Side-chain swaps in a minibinder against a GAF domain-containing protein

The target was a GAF domain-containing protein: MKEQLYNQLVSQAQSLVSGEHDLIANMANISALLFNQLEDVNWAGFYLYKEEQLVLGPFQGQPACIRIPMGKGVCGTSAETRTVQRIADVHQFKGHIACDAASNSEIVIPLVLNNELVGVLDIDSPIHDRFSEEDEVGLVKIANILMESQQ

The starting minibinder was: NPPTPEEKRVAFTVRLYAAIIANLKRELRSGLSREDYRETARNLREDQRAYPETKRELRRVRAARLAQ

Predicted structure:
């Protein structure tokens, strides 16, 4: 079921980043992996923490907001609090920034390396409540694989 | 008669294994320690077995769709 899917995705992500330490390259491949293998996903990608804000990094999907202030929107809240934000309905999220009108649910995972914020992993879906606890567990593992490639 | 979402995911997985196999072969030529070489070679053999099975699956799914 979802556990088997994420076990496969984790293995594939590990193989993709194996021996590669370039953050942008690994983000690009992981974005492609997630966008192409997860059902009902219309955006998968990263924002990088730069100059006290989030700046658009590698992604798959439609064009997105380029800069997101810390604490603003789902991504900015995840970055500021350093917590996973798993949102069943983005239109009910206080402070939502509508970068893509087609998105209805979202999960954002903070990327932290050596106690420093690197950015966020952001995945959107056109259906409500797309991301469960099982998705969160699996996606956190993939985010950790990316951060480990930076050590 | 366009490809189904399943066919598209299988086609992506074929390309994914091709990329993974190429990367692991590059690593084996990079001067790994003996232990790392053995582990990387084991992973390569596992993926080299999965790759043709995934290609067979893609052909089977395509053939079934095109026969409709």
């Amino acid at each position: 079921m979802k556990e088997q899917l994420y076990n496969q995705l984790v293995s594939q992500a590990q193989s993709l980043v194996s021996g590669e330490h370039d953050l942008i390259a690994n983000m690009a491949n992981i974005s492609a992996l997630l966008f192409n293998q997860l059902e009902d996903v219309n955006w998968a990608g990263f924002y990088l923490y730069k100059e006290e804000q989030l700046v658009l990094g590698p992604f798959q999907g439609q064009p997105a907001c380029i800069r997101i202030p810390m604490g603003k929107g789902v991504c900015g809240t995840s970055a500021e609090t350093r917590t996973v934000q798993r949102i069943a309905d983005v239109h009910q999220f206080k402070g939502h920034i509508a970068c893509d009108a087609a998105s209805n649910s979202e999960i954002v995972i903070p990327l932290v390396l050596n106690n420093e914020l690197v950015g966020v992993l952001d995945i959107d879906s056109p259906i409500h409540d797309r991301f469960s606890e099982e998705d969160e567990v699996g996606l956190v593992k993939i985010a950790n694989i990316l951060m480990e490639s930076q050590q | 008669n366009p490809p189904t979402p399943e066919e598209k995911r299988v086609a992506f997985t074929v390309r994914l294994y091709a990329a993974i196999i190429a990367n692991l072969k590059r690593e084996l030529r990079s001067g790994l320690s003996r232990e790392d070489y053995r582990e990387t070679a084991r992973n390569l053999r596992e993926d080299q077995r999965a790759y043709p099975e995934t290609k067979r699956e893609l052909r089977r799914v395509r053939a079934a769709r095109l026969a409709q």

All structures and binding effects here were predicted by a model, and experiments might show otherwise.

The first design combined the binder swaps I20->K and E27->D, and was predicted to bind far more weakly than the start. On the binder's first helix, I20 had rested against target S15 and L16, while E27 had hydrogen-bonded to target S18. The variant could not be placed reliably. A charge beside a leucine and a shorter reach toward the serine were both plausible costs. The start remained the working design.

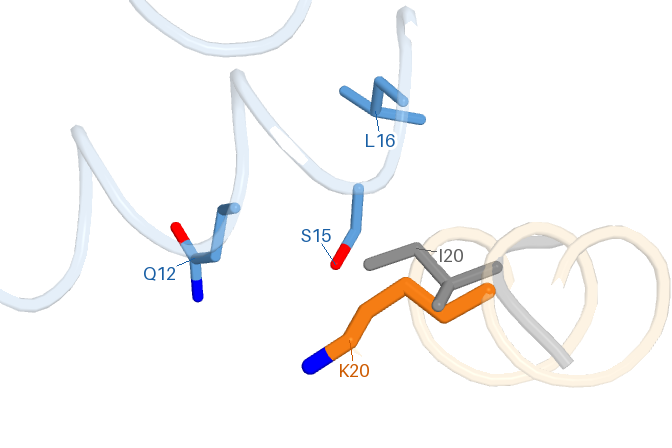
I20->K is shown near target Q12, S15 and L16, with the old side chain gray, the new one orange and target residues blue. Throughout, dashed lines are the polar contacts of just the one model drawn; the text follows the consensus of the predictions, so the two can differ.

R9->K with F12->V was predicted to weaken binding. Binder R9 had formed a salt bridge with target E39, and F12 had covered target L33, N36 and Q37. No dependable arrangement emerged, but since lysine kept the charge, the loss of the broad ring was a reasonable suspect.

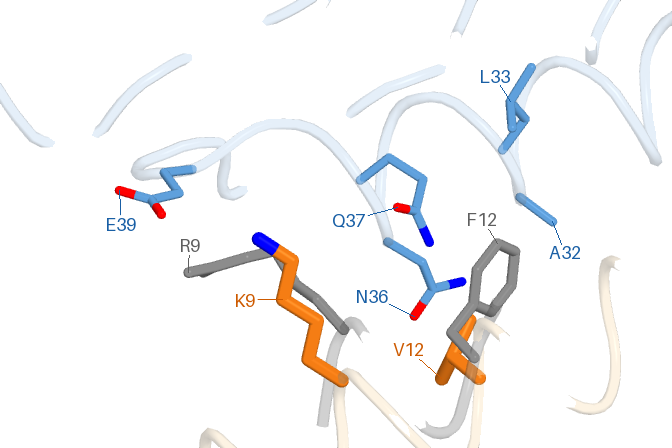
R9->K and F12->V are shown with target L33, N36, Q37 and E39.

With R9->L and I20->Q, the modelled interface deteriorated sharply and the binder's position became uncertain. Leucine could not preserve the salt bridge to target E39, and glutamine brought a polar amide where isoleucine had met target L16. Either could have been responsible.

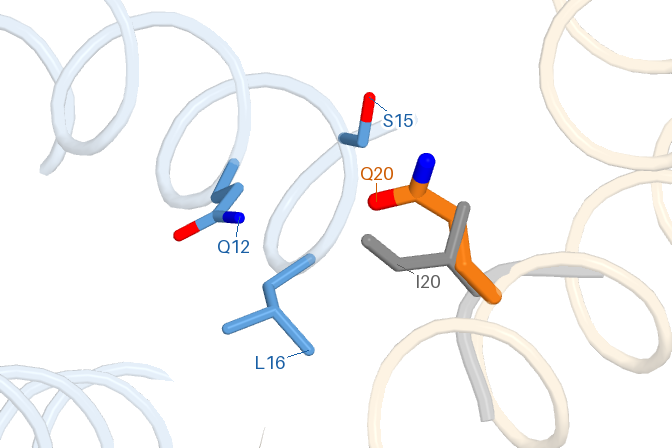
I20->Q, overlaid on the earlier design's pose, is shown near target Q12, S15 and L16.

L16->I and I20->Y were predicted to destabilize the complex greatly. Binder L16 had nestled among target Q12, L16 and L33. The new contacts could not be established, though branching near the backbone at 16 or a bulky ring at 20 may have fitted this patch poorly.

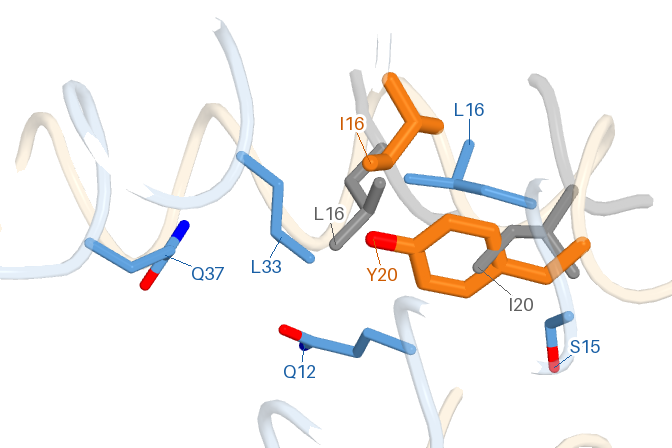
L16->I and I20->Y appear beside target Q12, S15, L16 and L33.

R9->Q with T13->N left predicted binding about the same. Binder Q9 gave up the salt bridge to target E39 and hydrogen-bonded to target Q37, while N13 lost threonine's bond to that residue. Elsewhere, binder N23 bonded to the backbone of target L16 and binder R26 paired with target E20, perhaps compensating. Neither swap was kept.

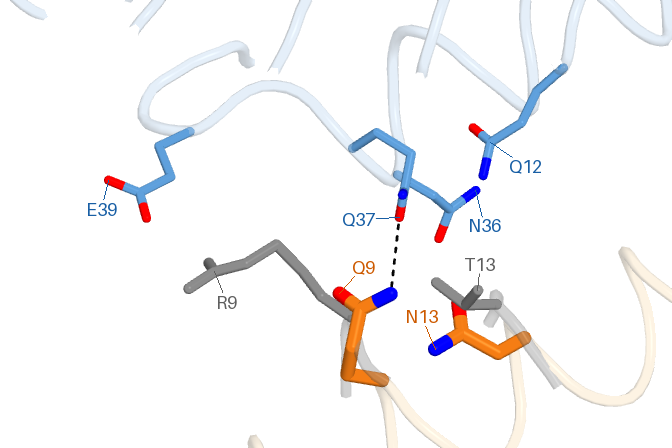
R9->Q and T13->N are drawn with target Q12, N36, Q37 and E39.

The design carrying L16->Y and I20->S was predicted to bind much more weakly, and had no trustworthy placement. Both original side chains had touched target L16, so enlarging one and making the other small and polar probably disrupted a shared hydrophobic contact.

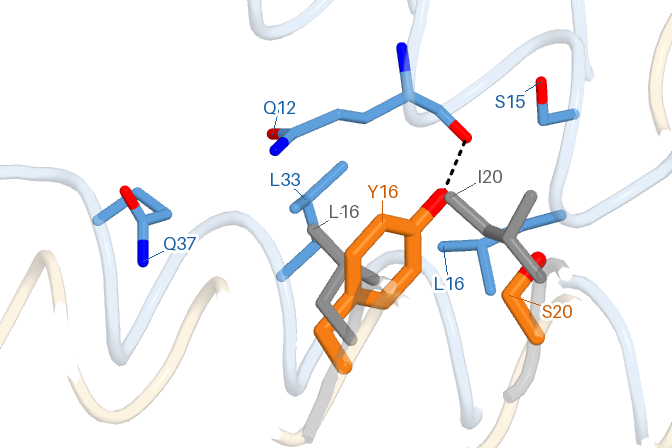
L16->Y and I20->S are shown near target Q12, S15, L16 and L33.

The single swap A19->F was predicted to strengthen binding. Alanine, on the first helix, had made no lasting contact, whereas phenylalanine reached target L16, and binder Y17 gained a hydrogen bond to target Q12. The ring likely buried more of the target's nonpolar surface. This became the working design.

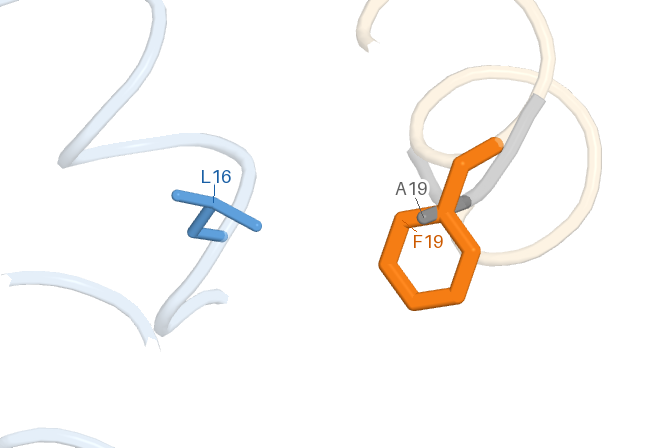
A19->F is shown beside target L16.

L16->A together with F19->L was predicted to weaken binding greatly. In the working design, binder L16 had touched target Q12 and L16, and F19 had shared the latter. The variant found no reliable fit, plausibly because shrinking both side chains left too little to cover the target leucine.

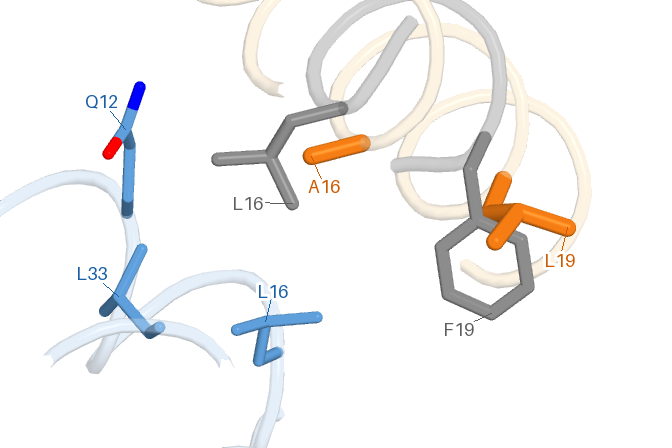
L16->A and F19->L appear with target Q12, L16 and L33.

After F12->H, the modelled interface deteriorated. Histidine stayed against target N36 and Q37 and added a hydrogen bond to Q37, but lost target L33. Binder R9 also left target E39, and binder L16 left target L16. New hydrogen bonds from binder R9, D36 and N43 to target Q8, H21 and S18, respectively, apparently did not repay the lost packing and salt bridge.

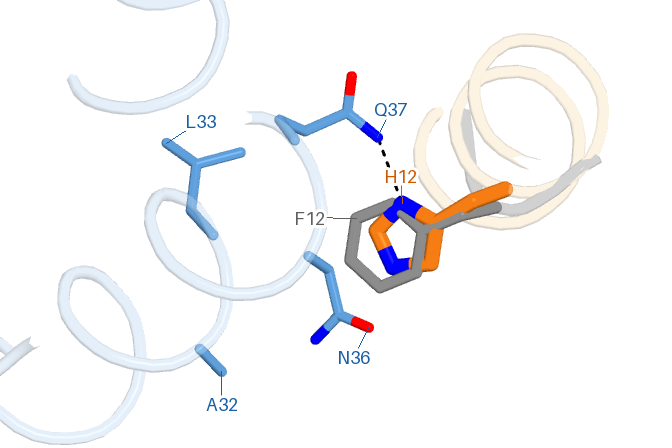
F12->H is drawn among target A32, L33, N36 and Q37.

N43->L and P52->R, both on the second helix, were predicted to stabilize the complex. Binder N43 had only grazed target Q14, S15 and S18, whereas leucine settled against Q14. Position 52 made no steady contact before or after, though removing a proline might have favored the helix. The contributions could not be separated, and both swaps entered the working design.

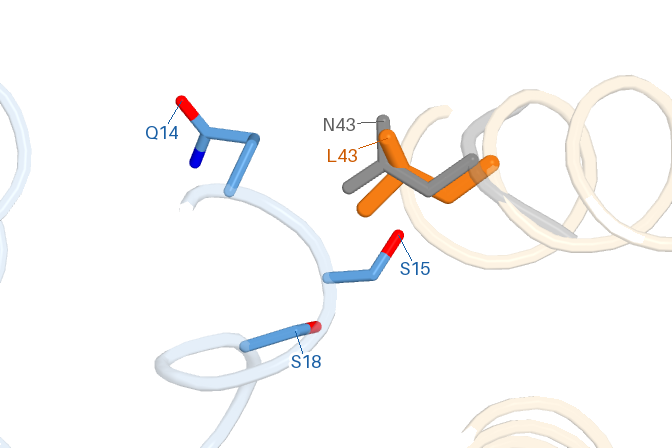
N43->L is shown near target Q14, S15 and S18.

T13->Q with F19->L made little difference to predicted binding. Glutamine kept the hydrogen bond to target Q37, lay against it and also bonded to target Q8, while leucine lost the ring's contact with target L16. Smaller rearrangements included binder F12 reaching target L33. Gains and losses may have cancelled, and the working design stayed as it was.

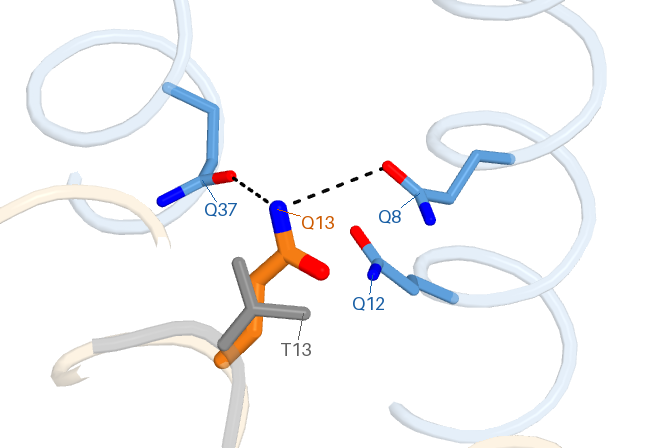
T13->Q appears with target Q8, Q12 and Q37.

F12->H and I20->E were predicted to destabilize the complex severely, leaving its geometry unresolved. Binder F12 had lain against target N36 and Q37, and histidine there had already been unfavorable alone. Glutamate probably added the cost of drawing a charge out of water, where I20 had met target S15 and L16.

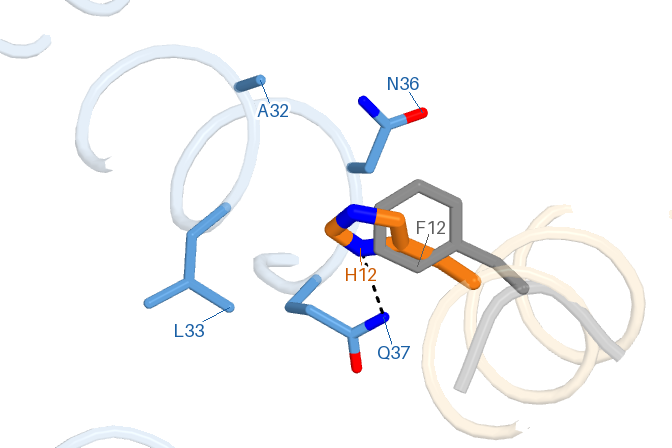
F12->H is shown beside target A32, L33, N36 and Q37.

With F12->T and L16->E, the binder was predicted to bind far more weakly and could not be positioned with confidence. Threonine offered target N36 and Q37 much less surface than the ring had, and glutamate put a charge where leucine had touched target Q12 and L16. Both swaps likely undermined packing.

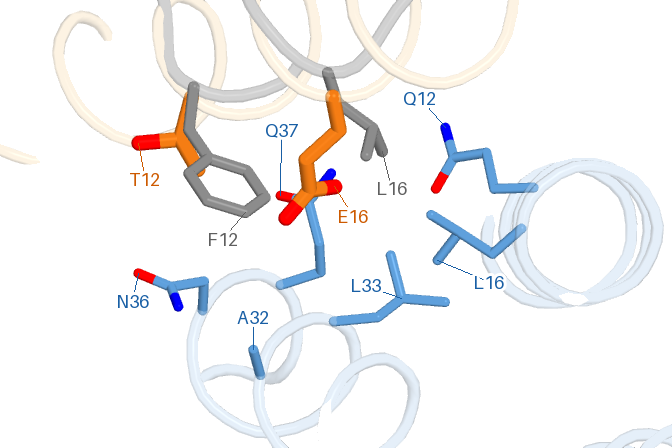
F12->T and L16->E, overlaid on the earlier design's pose, are shown with target Q12, L16, N36 and Q37.

R9->K and F12->Y were predicted to weaken binding. Lysine retained the salt bridge to target E39 and bonded to the backbone of target Q37. Tyrosine touched target N36 but no longer Q37, and binder L16 slipped off target L16. The added hydroxyl may have shifted the ring, although neither swap was tested alone.

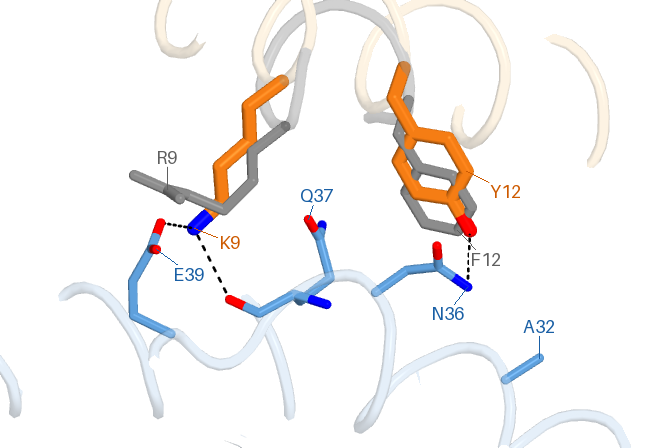
R9->K and F12->Y are drawn near target N36, Q37 and E39.

The modelled interface deteriorated greatly with R9->I and L43->T. Isoleucine still touched target E39 but lost the salt bridge and the contact with target Q37. Threonine left target Q14 and merely brushed S15. Loosening the hold of both helices at once may explain the size of the loss.

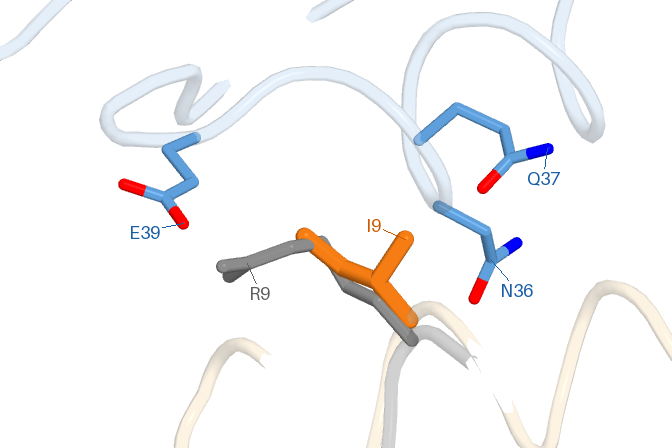
R9->I is shown with target N36, Q37 and E39.

The design with I20->L and N23->K was predicted to bind more tightly. Leucine preserved the packing against target S15 and L16. Binder N23 had lacked a steady partner in the working design, whereas lysine hydrogen-bonded to the backbone of target S15 and S18, where a helix gives way to a loop. Carbonyl oxygens at a helix end often suit a positive side chain, which may explain the gain even though binder L16 and F19 both lost contact with target L16. Both swaps were carried forward.

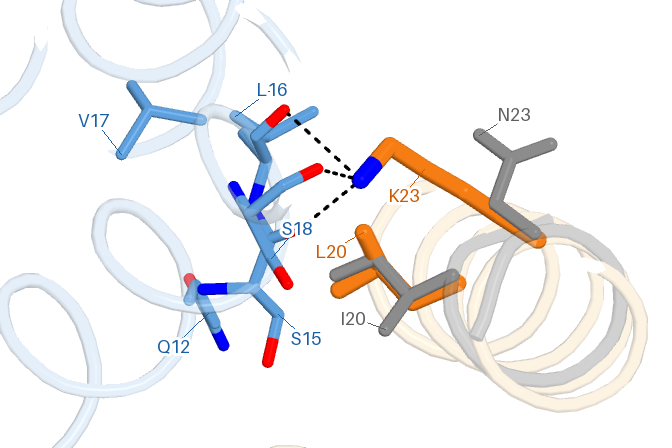
I20->L and N23->K appear beside target S15, L16, V17 and S18.

L24->Y was predicted to weaken binding sharply. Leucine, on the first helix, had only skimmed target S15 and S18. Tyrosine hydrogen-bonded to S15, and binder F12 and F19 regained packing, but binder E27 lost its hold on target S18 and Y17 no longer lay against target Q12. The larger ring probably displaced its neighbors.

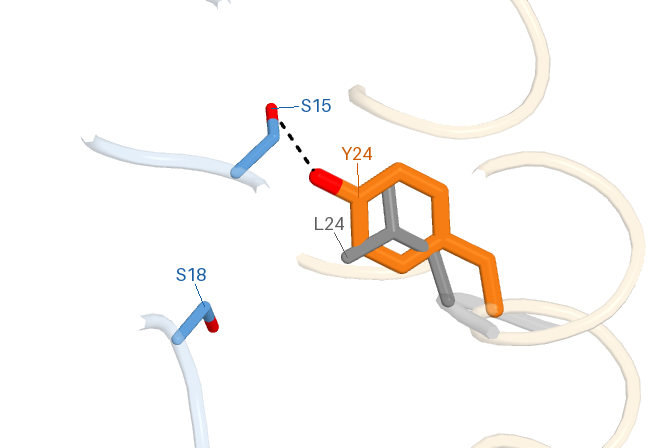
L24->Y is shown near target S15 and S18.

E35->A with L43->D was predicted to destabilize the complex greatly. Binder position 35 had no steady target contact in either form, while aspartate at 43 lost leucine's packing against target Q14. That loss was the likelier cause, though an indirect effect from position 35 could not be excluded.

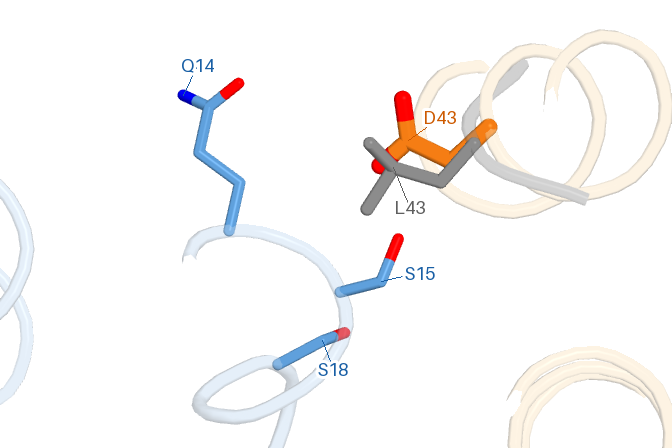
L43->D is drawn with target Q14, S15 and S18.

The best design overall carried A19->F, I20->L, N23->K, N43->L and P52->R, and was predicted to bind far more tightly than the start, with a confidently modelled interface.

Its sequence was: NPPTPEEKRVAFTVRLYAFLIAKLKRELRSGLSREDYRETARLLREDQRAYRETKRELRRVRAARLAQ

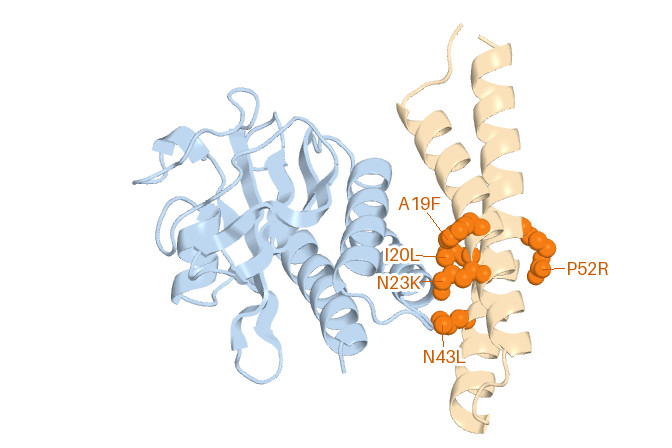
The whole final complex is shown with the target pale blue, the binder pale orange and side chains that differ from the start as orange spheres.

The predictions favored a first helix with a nonpolar center: phenylalanine at 12 against target N36 and Q37, leucine at 16 against target Q12, and leucine or isoleucine at 20 against target S15 and L16. Phenylalanine at 19 helped when introduced, although its contact did not persist. Around this center they favored polar partners, with binder Y17 bonding to target Q12, K23 to the backbone of target S15 and S18, and E27 to target S18. Binder R9 and T13, which met target E39 and Q37, tolerated some polar replacements. On the second helix, leucine at 43 suited target Q14, while binder E46 and D47 bonded to target S11 and S15.

The predictions disfavored histidine at 12 and tyrosine at 24, each of which added a hydrogen bond while disturbing other contacts. On the less direct evidence of paired swaps, they also disfavored other replacements of F12 or L16, charged, polar or aromatic side chains at 20, and short polar ones at 43.